The target was small ribosomal subunit protein uS8.

Target sequence: MHLTDPIADMLTRIRNGNMARHTEVKVPFSKIKESMASILKNEGYIAGYEIKEEGNIRDIVITLKYMDGDAVIKGLKRISKPGRRVYTSVENLPKVLGGLGIAIVSTPKGVITDKECRKHSVGGEVLCYVW

Starting minibinder sequence: NPELARLNFIMDQYLEELAKLLIAQRALNAALPKVKGSKKGMAAFNKERLYLKSEIKKVVAAMAKVEAGQEAAEEEIEAEEAQQGGQNQ

Predicted complex (target, then binder):
Amino acid sequence: MHLTDPIADMLTRIRNGNMARHTEVKVPFSKIKESMASILKNEGYIAGYEIKEEGNIRDIVITLKYMDGDAVIKGLKRISKPGRRVYTSVENLPKVLGGLGIAIVSTPKGVITDKECRKHSVGGEVLCYVW
Amino acid sequence: NPELARLNFIMDQYLEELAKLLIAQRALNAALPKVKGSKKGMAAFNKERLYLKSEIKKVVAAMAKVEAGQEAAEEEIEAEEAQQGGQNQ
Repeated sequence: MHLTDPIADMLTRIRNGNMARHTEVKVPFSKIKESMASILKNEGYIAGYEIKEEGNIRDIVITLKYMDGDAVIKGLKRISKPGRRVYTSVENLPKVLGGLGIAIVSTPKGVITDKECRKHSVGGEVLCYVW
Repeated sequence: NPELARLNFIMDQYLEELAKLLIAQRALNAALPKVKGSKKGMAAFNKERLYLKSEIKKVVAAMAKVEAGQEAAEEEIEAEEAQQGGQNQ
């Protein structure tokens, strides 16, 4: 391993935070990570997020979501990686857990879910699956 | 790679089982307003809730182990390809 994967880092911090039952996790800010956090909030996987700045440092503070004592996020899988990009057409875009989960896709229309990809008939780079 | 293929098959089976459990959990939660205020109904609801919670927890834990194995197998394949493909650059 020698390539930095900031998206995988974000997913790992969320996974570890849920396993440790933390209230929040921090990830270094980027526009794509904020877009992903927005999707996670809108899809009900996290309670919310906010951007915090201290000096030159910008972080996304993600408030993790639990139901009946268990993490709402059951799994996270990084799909497209810097050394091995994964692109798909809308026709080949799979349903995650038969539609119970989501795929987060980077498209010309922005960073959107697989459902939005189908609605707009666009494909793109499959960033991750969430379920 | 036979190990990765085996783990992928096992993961697919767990994903199918998880989907069924999550569907059942959603259906159960949707029934809550109908049983509120009934002692017998709430007892049955809570029994099924705890059962689904336990089963989901088991499947998720098993999937985490399989995912760790998949990651390790993928790293070994990538390392072997880099080592074997050293003349490919």

All structures and changes in binding described here were predicted by computer, and none was measured in an experiment.

## Design 1: E67Q

In the starting binder, E67 on helix 2 formed a salt bridge with target R15. With E67Q, the modelled interaction got much stronger, and this design became the parent. The glutamine hydrogen-bonded to the backbone of target L76, probably because its amide can donate a hydrogen bond where a carboxylate cannot. Elsewhere, binder K57 gained a salt bridge to target D70, while binder R49, K53 and I56 lost some packing.

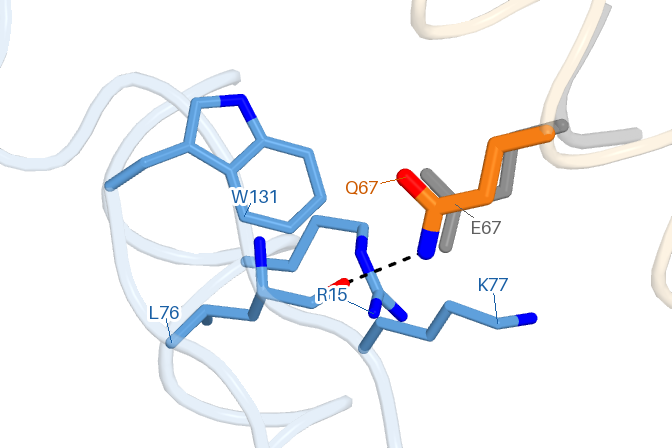
E67Q, with the old side chain in gray, the new one in orange, and target R15, L76, K77 and W131 in blue. Here and below, any dashes link polar atoms that lie close in one sampled model; some don't hold up in repeat predictions, and the text doesn't count them.

## Design 2: L18M

L18M replaced a helix 1 leucine that rested against target L97. The modelled interaction got weaker, and the parent was kept. Methionine still reached L97, and binder I56 gained contact with target K74, so the contacts do not explain the loss. The branched, less flexible leucine may simply have fitted better.

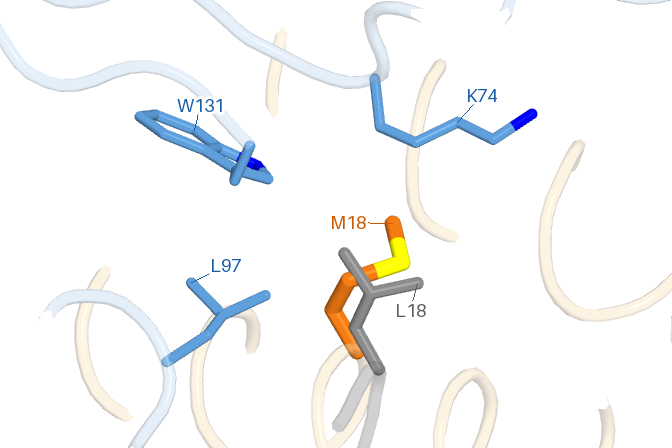
L18M beside target K74, L97 and W131.

## Design 3: K53Y

K53 on helix 2 lay against target D68, pairing with its charge and hydrogen-bonding to its backbone. K53Y made the modelled interaction much weaker and was dropped. The tyrosine leaned on target D70 instead, and binder K57 lost its salt bridge to that residue. A neutral ring was probably a poor substitute for a flexible, positive side chain at this acidic loop.

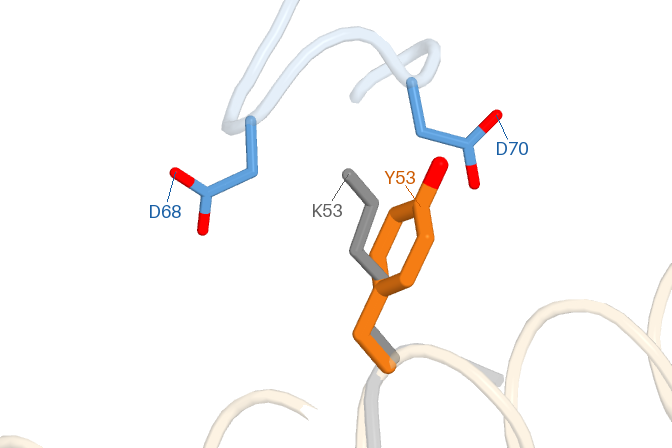
K53Y with target D68 and D70.

## Design 4: R26W

R26W put tryptophan on helix 1 in place of an arginine that only grazed target L100. The result was a weaker modelled interaction, so arginine stayed. The tryptophan found no lasting contact with the target, which suggests that it added hydrophobic bulk with nothing to bury it against.

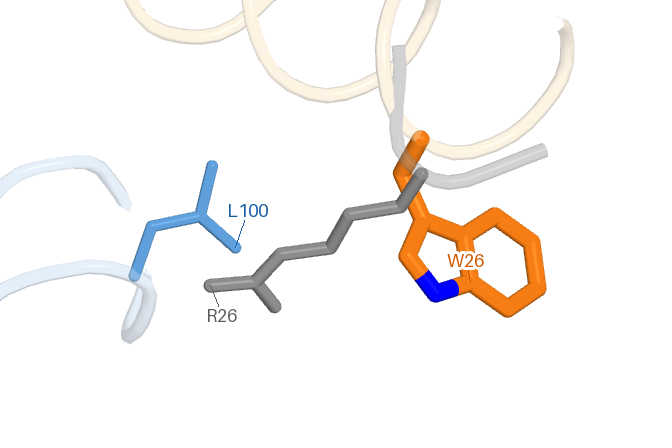
R26W near target L100.

## Design 5: Q67Y

The parent's Q67, hydrogen-bonded to the backbone of target L76, was changed to tyrosine. The modelled interaction weakened sharply, and glutamine was retained. Tyrosine hydrogen-bonded to target R15 and lay against both R15 and K77, but the backbone bond was gone. So were the salt bridges from binder E74 to target K77 and from binder E78 to target K81. The ring may have disturbed charge pairing further along helix 2.

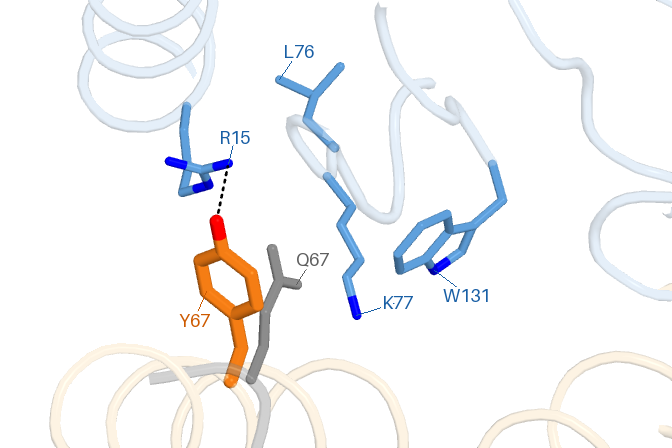
Q67Y among target R15, L76, K77 and W131.

## Design 6: M63I

M63 on helix 2 sat against W131, a strand residue of the target. M63I left the modelled interaction about the same, and the parent stood. The shorter isoleucine only brushed W131, and binder E81 lost its salt bridge to target R84. Apparently neither change cost much here.

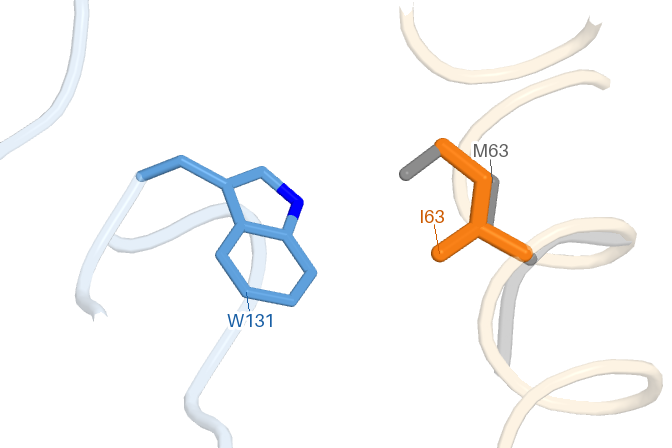
M63I next to target W131.

## Design 7: I23W

I23W enlarged a helix 1 residue that contacted L100 in a target loop. This weakened the modelled interaction and was not carried forward. Tryptophan kept the L100 contact, and binder R26 also settled against that leucine. The contacts offer no clear reason for the decline, though the large ring may have been harder to accommodate.

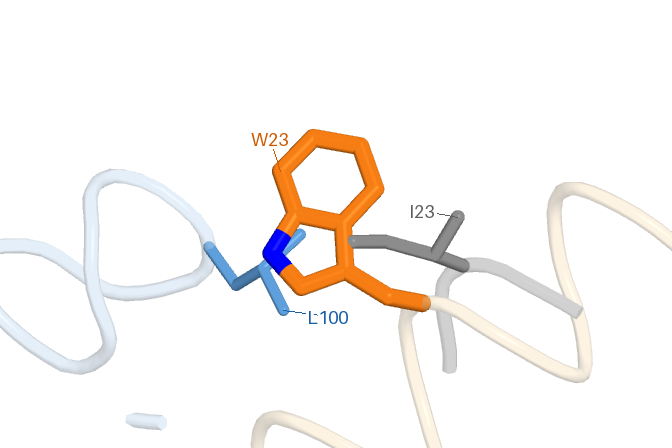
I23W beside target L100.

## Design 8: E74K

E74 on helix 2 formed salt bridges with target K77 and K81, and E74K reversed its charge. The modelled interaction became far weaker, leaving the parent in place. The binder could no longer be placed on the target with confidence, so no new contacts could be assigned. Repulsion between the new lysine and the target's lysines is the likely cause.

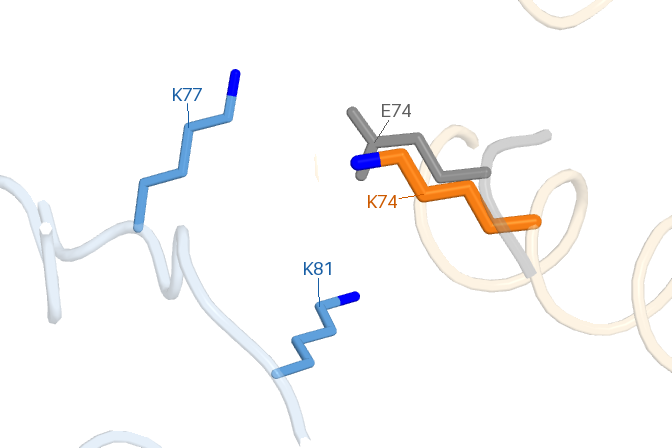
E74K with target K77 and K81.

## Design 9: L22I

L22 on helix 1 made only glancing contact with target L97 and L100. After L22I, the modelled interaction was essentially unchanged, and the edit was not kept. Isoleucine sat more closely against L100, but the two similarly sized hydrophobic side chains seem to have served equally well.

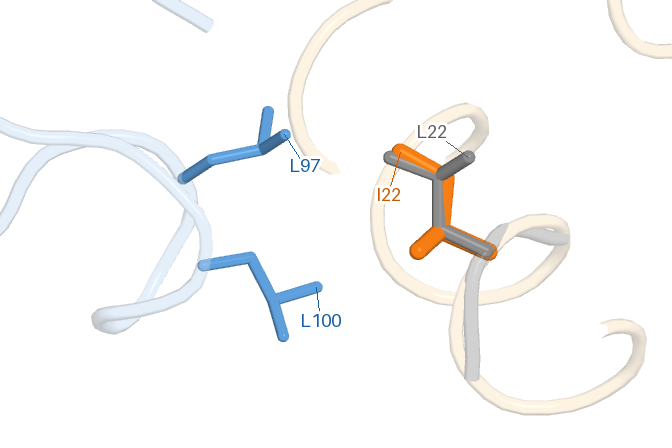
L22I near target L97 and L100.

## Design 10: N29W

N29W replaced a helix 1 asparagine that had no consistent contact with the target. The modelled interaction got stronger, making E67Q+N29W the parent. Tryptophan lay against target M67 and D68, and its broad ring probably helped by covering loop surface that asparagine could not reach. Nearby, binder Q25, R49 and K53 gained packing against target M67, D68 and D70, respectively, although K53 gave up its salt bridge and packing with D68.

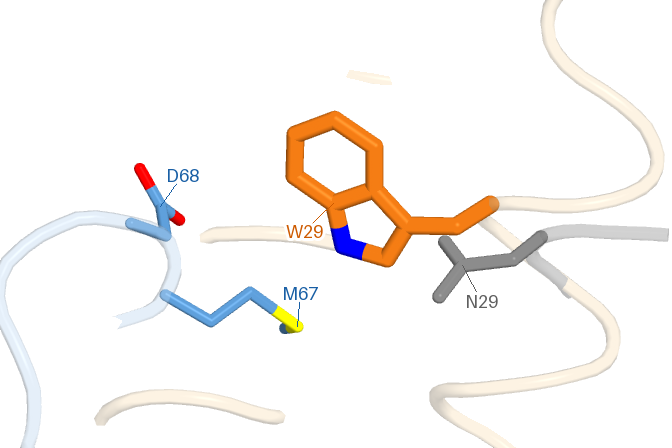
N29W beside target M67 and D68.

## Design 11: L22R

In this parent, L22 lightly touched target K74, L97 and L100. L22R gave a weaker modelled interaction and was set aside. Arginine rested on L100 and binder L18 reached target K74, but binder K53 lost its packing against target D70. A positive charge may have been unwelcome among the target's leucines and near its K74.

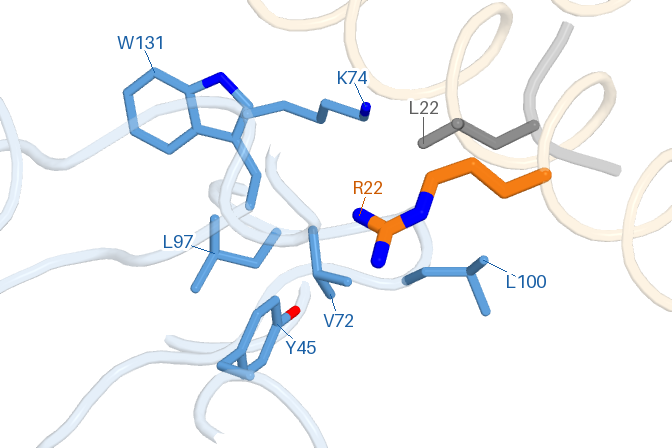
L22R among target Y45, V72, K74, L97, L100 and W131.

## Design 12: R26M

R26M exchanged the helix 1 arginine at the edge of target L100 for methionine. The modelled interaction came out weaker than the parent's, and R26 remained. Methionine skimmed L100 much as arginine had. Since tryptophan also did worse here, arginine's charge or polarity may have mattered in a way the direct contacts do not show.

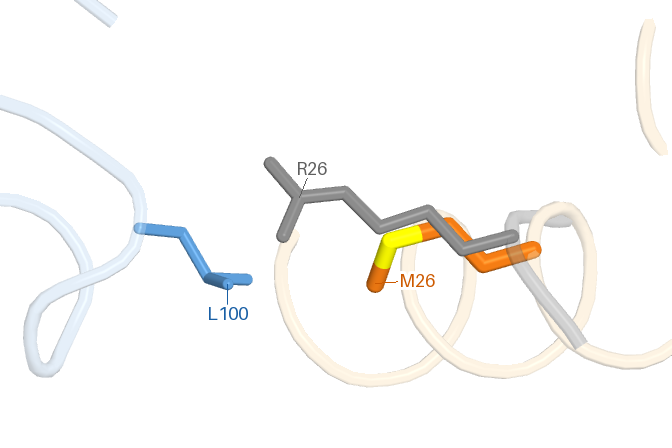
R26M near target L100.

## Design 13: W29Y

The parent's W29, which covered target M67 and D68, was changed to tyrosine. There was no appreciable change in the modelled interaction, and tryptophan was kept. The smaller ring touched both residues only lightly, while binder K53 regained packing against D68. That may have offset the looser fit.

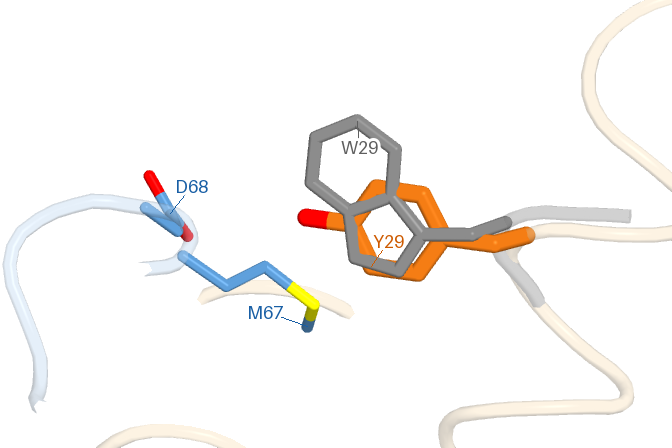
W29Y with target M67 and D68.

## Design 14: R49K

R49 on helix 2 lay along target D68 and formed a salt bridge with it. With R49K, the modelled interaction got weaker, so the parent was unchanged. Lysine preserved the salt bridge but not the packing. Binder K53 gained a salt bridge to D68, while binder Q25 and W29 lost their contacts with target M67 and D68, respectively. Arginine's longer reach and flat end group probably supported this patch in a way that charge alone did not.

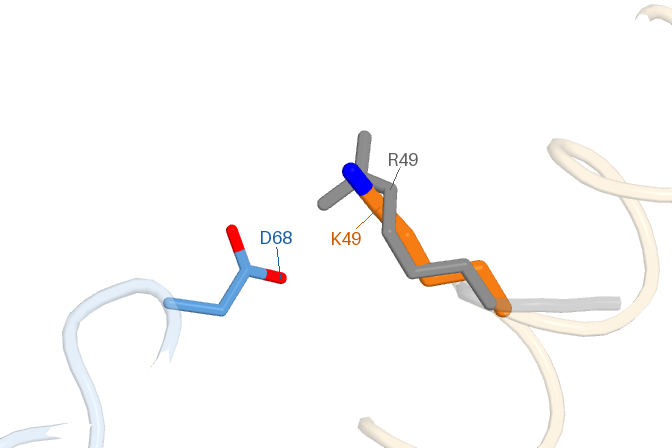
R49K next to target D68.

## Design 15: K53Y

K53Y was also tried on the parent carrying W29, where K53 hydrogen-bonded to the backbone of target D68 and touched target D70. The modelled interaction was much weaker, and the edit was discarded. Tyrosine kept the D70 contact but lost the backbone bond, and binder Q25, W29 and R49 all lost packing against the same loop. That bond disappeared in both K53Y designs, suggesting that it helped anchor the binder.

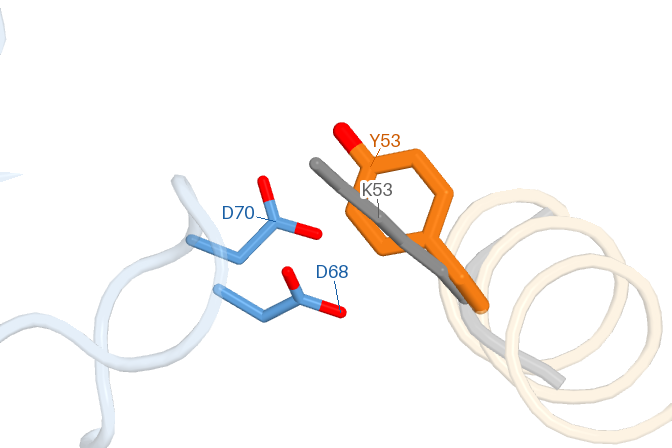
K53Y beside target D68 and D70.

## Design 16: A24Q

A24Q lengthened a helix 1 residue that had no stable contact with the target. The modelled interaction held roughly level, and alanine stayed. Glutamine did not engage the target either, which probably explains the tolerance. Binder K57 no longer sat close to the like-charged target R21, with no evident benefit.

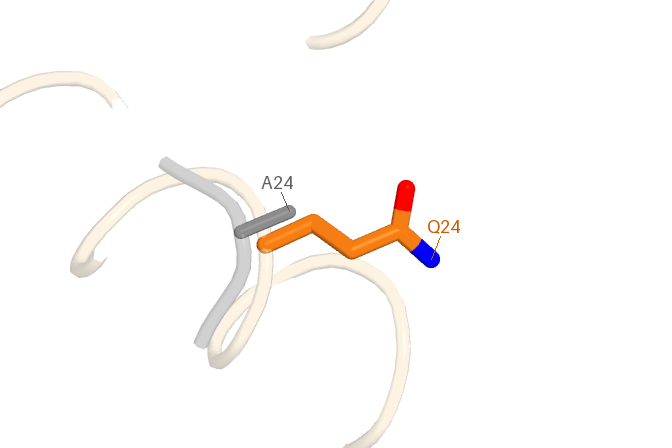
A24Q, with no target residue near enough to be drawn.

## Design 17: M63W

M63W placed tryptophan at the helix 2 position where methionine met target W131. A much weaker modelled interaction followed, and the parent was retained. The new ring contacted target G75 as well as W131, and binder Q70 gained a hydrogen bond to target K77, so the contacts alone do not account for the drop. Given that isoleucine was tolerated, tryptophan may have been too bulky to sit comfortably against the target's strands.

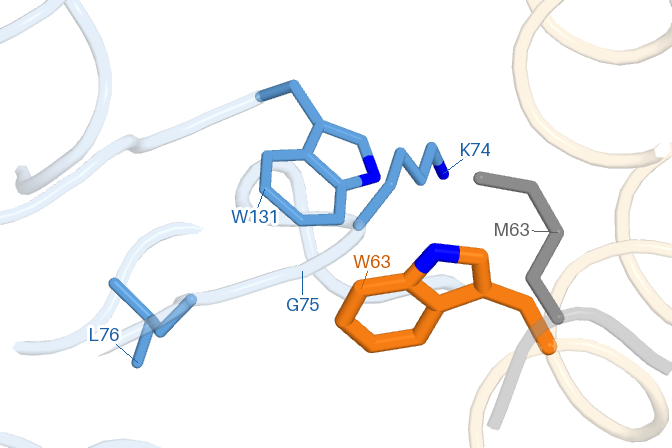
M63W among target K74, G75, L76 and W131.

## Design 18: L15M

L15 on helix 1 nestled against target L97 and W131. L15M strengthened the modelled interaction and was carried forward. Methionine touched the same residues, so no new partner explains the gain. Its longer, flexible chain may have followed their surfaces more closely, and sulfur often interacts favorably with aromatic rings.

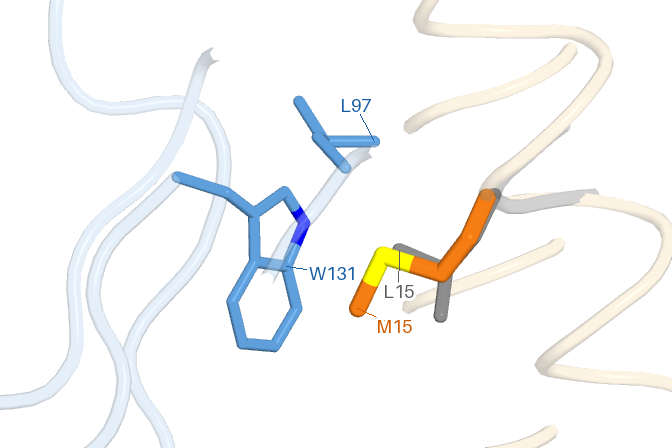
L15M beside target L97 and W131.

## The best design

The best design overall was E67Q+N29W+L15M. Its modelled interaction was much stronger than that of the starting binder, and its interface was predicted with confidence.

Final sequence: NPELARLNFIMDQYMEELAKLLIAQRALWAALPKVKGSKKGMAAFNKERLYLKSEIKKVVAAMAKVQAGQEAAEEEIEAEEAQQGGQNQ

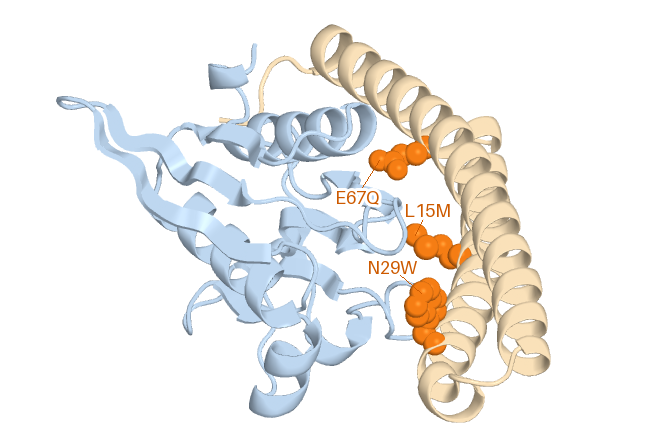
The final complex, with the target in pale blue, the binder in pale orange, and side chains that differ from the start as orange spheres.

## What this target wants from a binder

Against the target's hydrophobic L97, L100 and W131, the predictions favored medium-sized, nonpolar side chains: binder M15, L18, I23 and M63, with the small A19 alongside. Fit depended on position, since methionine did better than leucine at 15 and worse at 18. Isoleucine was tolerated at 22 and 63.

At the target loop containing M67, D68 and D70, they favored an aromatic ring at binder position 29, either tryptophan or tyrosine, together with the positive R49 and K53. Further along helix 2, they favored Q67, which bonded to the backbone of target L76, followed by acidic residues. In the final design, binder E74, E78 and E81 paired with target K77, K81 and R84, respectively, although only E74 was tested by an edit.

The predictions argued most strongly against lysine at binder position 74, tyrosine at 53 or 67, and tryptophan at 63. They also disfavored arginine at 22, tryptophan at 23, lysine at 49, and hydrophobic replacements for R26. A large ring improved the modelled interaction only at position 29, where it reached new surface without replacing a side chain that already touched the target.